# A nanobody against a Streptosporangiaceae carrier domain

The starting design was a 124-residue nanobody (VHH) set against a mostly helical face of a carrier domain-containing protein from Streptosporangiaceae. Every structure and binding effect described here was predicted by computation, and none was measured.

Target sequence, possibly one domain of the protein: MATLDSATSVVRSAIAEVLSVPSDQVKPSASIADHQIDSLEWVEIAVIIEEKLGVQLEPSDFAGARTVADMAGILHAALATR

Starting nanobody: QVQLQQSGGGLVQAGGSLRLSCAASGRTDSIRVMGWFRQAPGKEREFVGGIHLIADKTTYADSVRGRFTISRDDAKATVYLQMNSLKPEDTAVYYCATRVYREGGGGVERIDIWGQGTQVTVSS

Structure prediction before any mutation:
């Protein structure tokens, strides 16, 4: 079962991998908007997250998330209800 | 180099169906994702749906979910957008797009490749 820390780590690594940046540049508290992730990058990021956490995602699942920590919280809550 | 050639489209009455095609040529083994976008007159281009070609995973915008389906034919290097239950609000120019990455002297370069666009008109 994923913890909040492990969900955070998965989200950080997925974004870092797709954007080709070091994972320490994807800080949990930083604004997602600052990374300027486009629609095609989100498709790739979602696939990585789904594979690692065993969830199914649509781009709208993160519409309310402002930070990586927000995304991790959404995922952690979803995993807690399965 | 990757090139995208679109086909399909046209005029259809509300409730009807159309299938758009996006045929890739060139270095198609470098393509990982394909997206469908649309732009109505006077509006910004919006994402319609996408497919991750390695994971075979599709995603859709909420406005088209349940009505549009993305599929592929690997032998033809072609991705399709099946549009059912069409509404006048679906009238737009539809584009397919992909992204490739190229190593250059200064690092990795992102290159976005777009199809030429296909008009879809849904009359009431």
């Amino acid at each position: 079962m994923a913890t909040l820390d492990s969900a955070t780590s998965v989200v950080r690594s997925a974004i870092a991998e797709v954007l080709s940046v070091p994972s320490d540049q994807v800080k949990p508290s930083a604004s997602i908007a600052d990374h300027q992730i486009d629609s095609l990058e989100w498709v790739e990021i979602a696939v990585i997250i789904e594979e690692k956490l065993g969830v199914q995602l649509e781009p709208s699942d993160f519409a309310g998330a402002r930070t990586v920590a927000d995304m991790a919280g959404i995922l952690h809550a979803a995993l807690a209800t399965r | 180099q990757v090139q995208l050639q679109q086909s399909g489209g046209g005029l259809v009455q509300a409730g009807g169906s159309l299938r758009l095609s996006c045929a890739a040529s060139g270095r198609t083994d470098s393509i990982r994702v394909m997206g469908w976008f649309r732009q109505a007159p006077g509006k910004e281009r919006e994402f319609v749906g996408g497919i991750h070609l390695i994971a075979d995973k599709t995603t859709y915008a909420d406005s088209v979910r349940g009505r549009f389906t993305i599929s592929r034919d690997d032998a033809k290097a072609t991705v399709y957008l099946q549009m059912n239950s069409l509404k006048p609000e679906d009238t737009a120019v539809y584009y397919c797009a992909t992204r490739v990455y190229r190593e250059g002297g200064g690092g990795v370069e992102r290159i976005d490749i777009w199809g030429q666009g296909t008009q879809v008109t849904v009359s009431s």

Numbering runs sequentially along each chain and follows no antibody scheme. The target presented a hydrophobic strip of Leu40, Val43 and Val47, bordered by acidic residues. Binder Val33 and Phe37 lay against target Leu40, while the CDR2 loop covered target Val47. Around them, salt bridges joined binder Arg99 and Arg110 to target Asp38 and Glu41, and binder Arg32, Lys57 and Arg65 to target Glu44, Glu50 and Glu58, respectively.

Each step made one replacement in the best design so far and was compared with that design.

## The center and the flanking loops

Step 1. With p.Gly35Ala, the complex was predicted to be far more loosely bound. Binder Gly35, in CDR1, had only grazed target Leu40, and the alanine variant could not be placed on the target with confidence. Even a methyl group may have hindered the close approach to the helix, so glycine stayed.

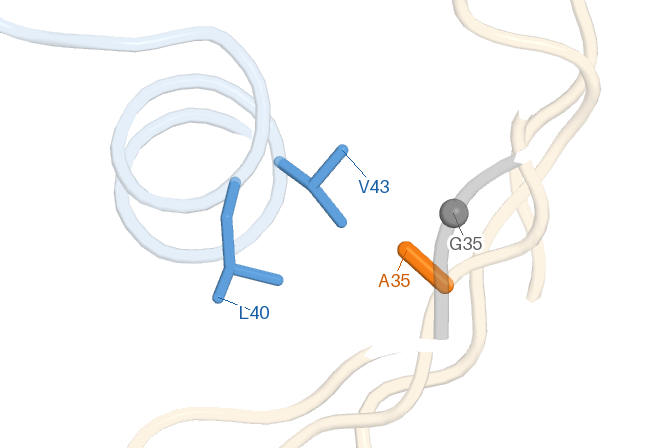
The p.Gly35Ala replacement, with the old residue in gray, the new side chain in orange, and target Leu40 and Val43 in blue. Only one of the repeated predictions is pictured each time, with dashes for its possible hydrogen bonds; the text goes by what most predictions agree on, which may be fewer bonds.

Step 2. p.Asp56Gly: a better predicted binder, and the replacement was carried forward. Neither residue at this CDR2 position made a lasting contact with the target, but neighboring binder Lys57 gained packing against target Ala46. Removing a negative charge near an acidic surface may have helped, as may glycine's greater backbone freedom.

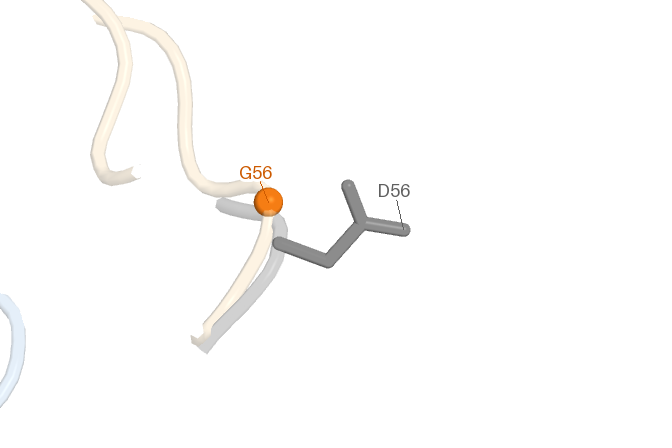
The p.Asp56Gly replacement, with no target residue near enough to draw.

Step 3. The variant p.Arg110Lys was computed to be roughly neutral for binding and was not kept. In CDR3, arginine had bridged to target Asp38 and Glu41, whereas lysine paired only with Glu41. A positive charge reaching Glu41 appeared to be enough here.

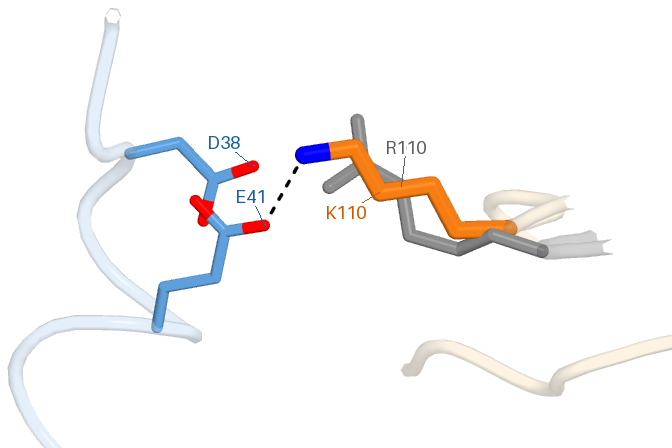
The p.Arg110Lys replacement beside target Asp38 and Glu41.

Step 4. With p.Gly35Leu, the modelled complex seemed more loosely bound, and glycine was retained. Leucine packed against target Ser39 and Leu40, and binder His52 reached target Val43, but binder Phe37 lost its hold on both Ser39 and Leu40. The new side chain apparently made its contacts at the expense of a useful framework residue.

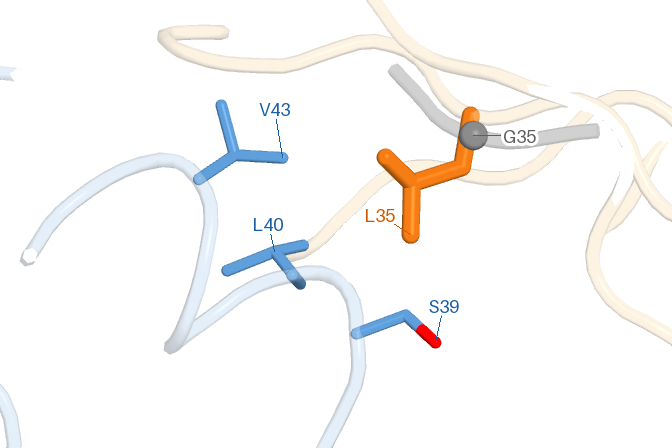
The p.Gly35Leu replacement with target Ser39, Leu40 and Val43.

## The two ends of the target helix

Step 5. p.Ala55Phe: a worse binder in the prediction, so it was dropped. The CDR2 alanine had rested on target Val47, and phenylalanine kept that contact while extending to target Glu51. An aromatic ring is a poor partner for a carboxylate that prefers water or a positive charge, which may explain why the added contact did not pay.

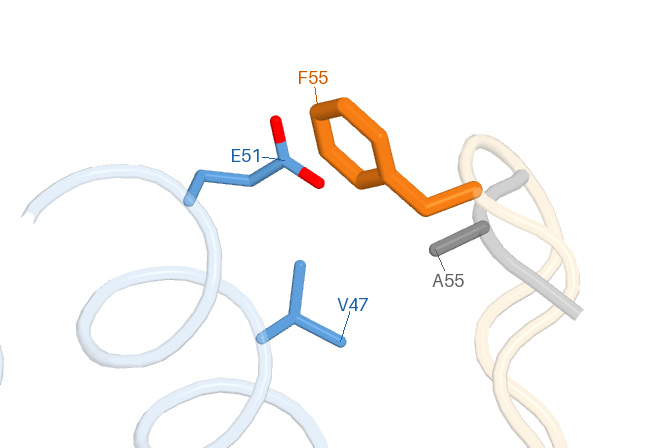
The p.Ala55Phe replacement with target Val47 and Glu51.

Step 6. The change p.Arg110Phe was predicted to destabilize binding and was set aside. The salt bridges to target Asp38 and Glu41 gave way to glancing contact with target Val18 and Ser20. Binder Arg99 also let go of Asp38, while gaining contacts with target Val18, Glu41 and Glu44. Since lysine had been tolerated, the loss of positive charge was the likely cause.

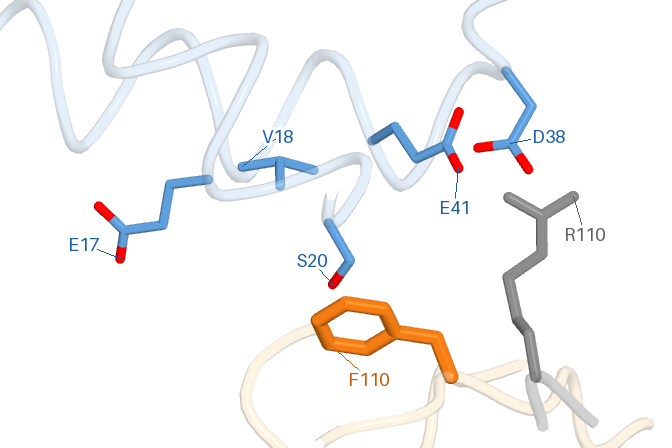
The p.Arg110Phe replacement with target Glu17, Val18, Ser20, Asp38 and Glu41.

## Around target Leu40 and Glu44

Step 7. With p.Gly35Arg, the complex was computed to be much more loosely bound, and the replacement was rejected. Where glycine had brushed target Leu40, arginine left no reliable binding arrangement to inspect. A long, charged side chain probably could not be accommodated against the hydrophobic strip.

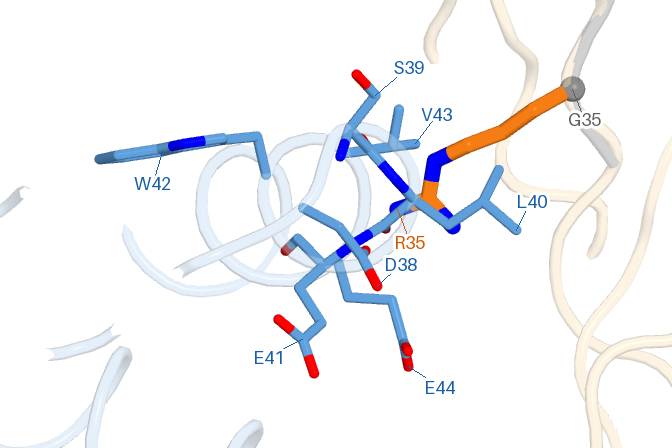
The p.Gly35Arg variant laid onto the earlier design's pose, with target residues Asp38 through Glu44.

Step 8. p.Arg99Lys: a better binder by prediction, and it became the best design so far. This CDR3 lysine preserved the salt bridges to target Asp38 and Glu41 and the packing on Leu40, and added packing against Glu41. Binder Arg110 also settled against target Leu19, although binder Asp112 came close to the like-charged target Asp38. The slimmer side chain may have let the loop fit more closely without giving up its charge.

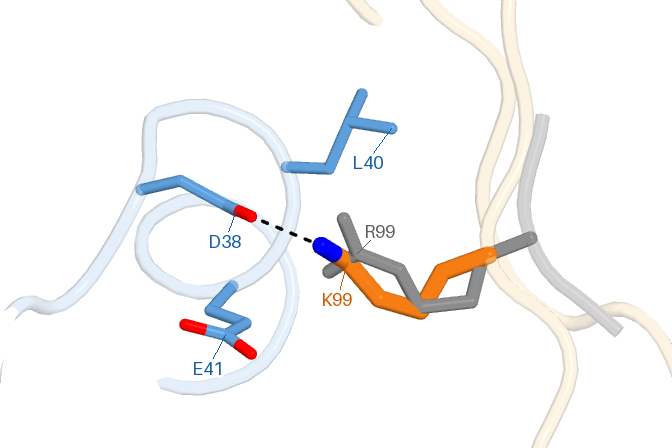
The p.Arg99Lys replacement with target Asp38, Leu40 and Glu41.

Step 9. For p.Val33His, the computed verdict was strongly destabilizing, and valine stayed. This CDR1 valine had nestled against target Leu40, Val43 and Glu44. Histidine kept Leu40 and hydrogen-bonded to Glu44, but lost Val43, while binder Tyr101 moved its hydrogen bond from target Glu44 to the backbone of target Val18. A polar ring seemed a poor substitute for compact hydrophobic packing.

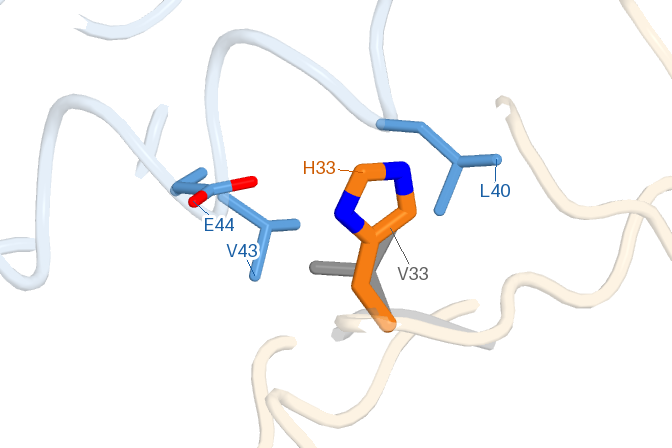
The p.Val33His replacement with target Leu40, Val43 and Glu44.

Step 10. With p.Arg32Lys, the modelled complex seemed about as tightly bound, and arginine was retained. The salt bridge to target Glu44 was reduced to faint contact with target Glu17 and Glu44. That bridge probably contributed little, as is common for ion pairs that compete with water.

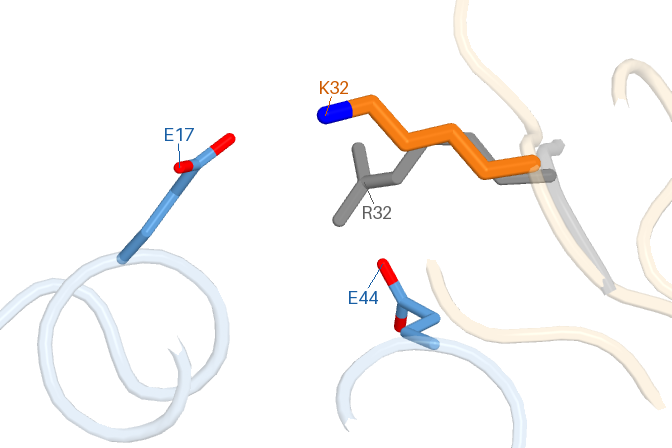
The p.Arg32Lys replacement near target Glu17 and Glu44.

Step 11. p.Thr98Arg: a worse predicted binder, and it was not adopted. Both residues at this CDR3 position only skimmed target Leu40, and binder Tyr101 gained packing on target Glu44. The added charge found no acidic partner on the target, but the contacts did not explain the decline.

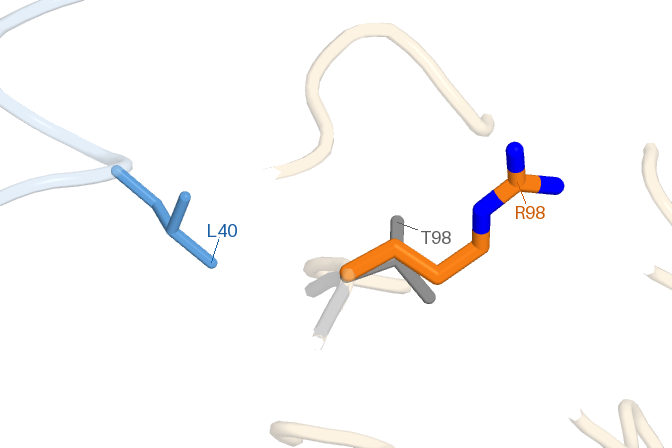
The p.Thr98Arg replacement near target Leu40.

## The rim of the interface

Step 12. The replacement p.Ile54Arg was predicted to stabilize binding and was carried forward. Isoleucine at this CDR2 position had made no persistent contact, whereas arginine formed a salt bridge with target Glu51. Its length and charge plausibly suited the same acidic residue that the phenylalanine of step 5 had only leaned on.

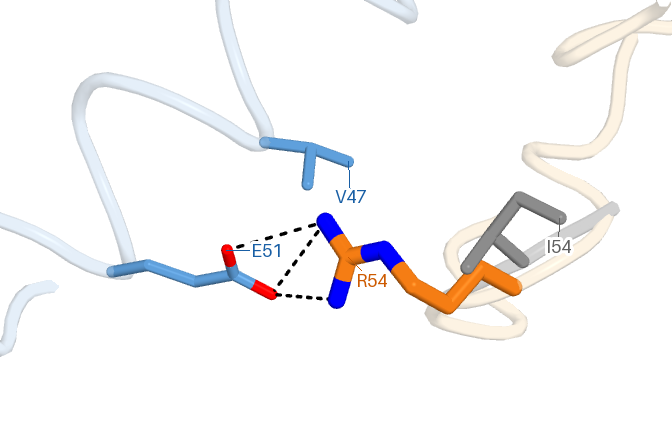
The p.Ile54Arg replacement with target Val47 and Glu51.

Step 13. With p.Thr28Ile, the predicted complex seemed about as tightly bound as before, so threonine stayed. Neither side chain at this CDR1 position engaged the target steadily, which fitted the lack of effect.

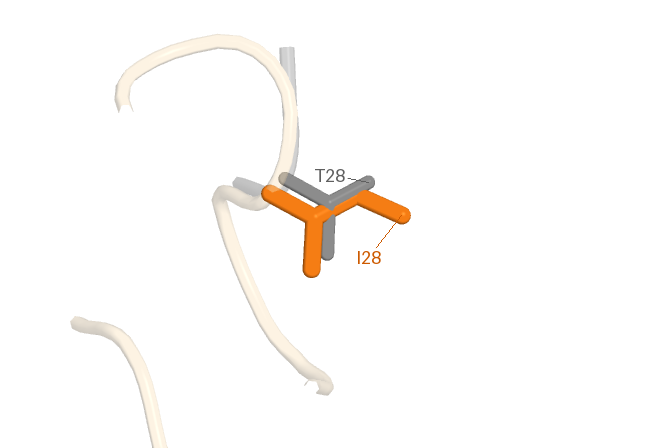
The p.Thr28Ile replacement, with no target residue close enough to show.

Step 14. p.Tyr101Phe: essentially no change in predicted binding, and it was not kept. Removing the hydroxyl ended this CDR3 residue's hydrogen bond to target Glu44 and left the ring lightly touching target Val18 and Ser20. As in step 10, a polar contact with Glu44 appeared dispensable.

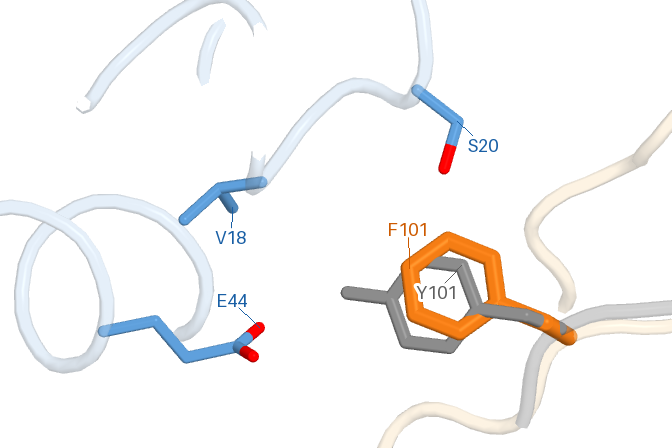
The p.Tyr101Phe replacement with target Val18, Ser20 and Glu44.

## CDR1 over the hydrophobic strip

Step 15. The variant p.Val33Phe was computed to be strongly destabilizing for binding and was discarded. Phenylalanine kept valine's contacts with target Leu40, Val43 and Glu44 and added Val47, but the nanobody shifted on the target. Although binder Phe37 and Phe47 gained target Val43, binder Phe47, Arg54 and Ala55 lost target Ser39, Glu51 and Val47, respectively. Together with the histidine result, this suggested that a ring was too bulky here, whatever its polarity.

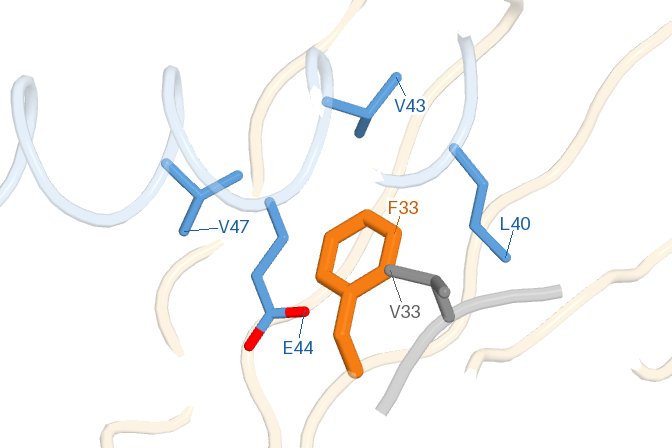
The p.Val33Phe replacement with target Leu40, Val43, Glu44 and Val47.

Step 16. With p.Gly35Ser, the modelled complex seemed far more loosely bound, and glycine remained. Like glycine, serine barely met target Leu40, and it also grazed Val43, yet the binder moved. Binder Val33 traded target Leu40 for Val47, binder Phe47 traded target Ser39 for Val43 and Pro59, and binder Ala55 lost target Val47. Even a small side chain here apparently disturbed the surrounding fit.

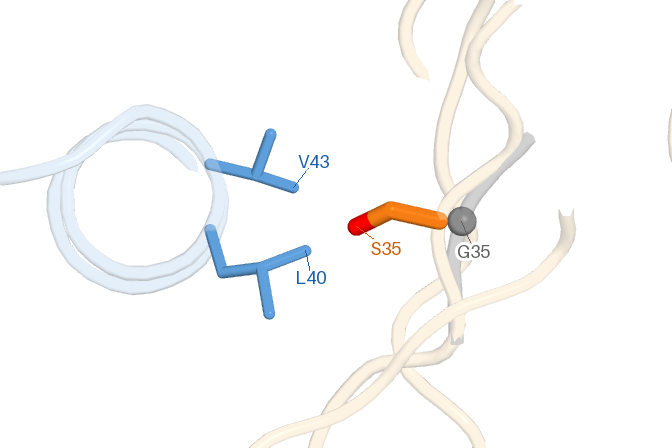
The p.Gly35Ser replacement with target Leu40 and Val43, the old binder laid onto the new pose.

## The whole interface

The best design overall was p.Ile54Arg/p.Asp56Gly/p.Arg99Lys, which was predicted to bind far better than the start and had a confidently modelled interface.

Final nanobody: QVQLQQSGGGLVQAGGSLRLSCAASGRTDSIRVMGWFRQAPGKEREFVGGIHLRAGKTTYADSVRGRFTISRDDAKATVYLQMNSLKPEDTAVYYCATKVYREGGGGVERIDIWGQGTQVTVSS

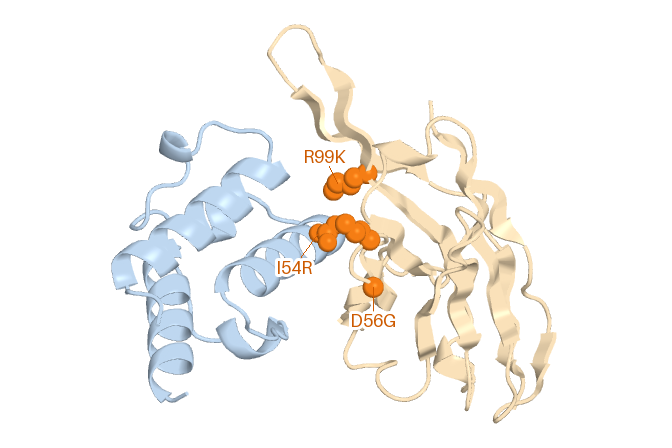
The whole final complex, with the target in pale blue, the binder in pale orange and the side chains that differ from the start as orange spheres.

At the center, the predictions favored a close, compact fit over target Leu40, Val43 and Val47. Binder position 35 did best as glycine, ahead of alanine, serine, leucine and arginine. Small hydrophobic side chains suited binder positions 33 and 55, with framework Phe37 and Phe47 packing alongside on target Leu40 and Ser39.

Around that center, they favored positive side chains able to reach the target's acids: binder Lys99 to Asp38 and Glu41, arginine or lysine at binder position 110 to Glu41, and binder Arg54 to Glu51. Binder Lys57 also paired with target Glu50, though it was never varied. Glycine was preferred to aspartate at binder position 56, while positions 28, 32 and 101 tolerated the replacements tried. The changes to avoid, by these predictions, were a side chain at binder position 35, rings at 33 or 55, loss of the charge at 110, and arginine at 98.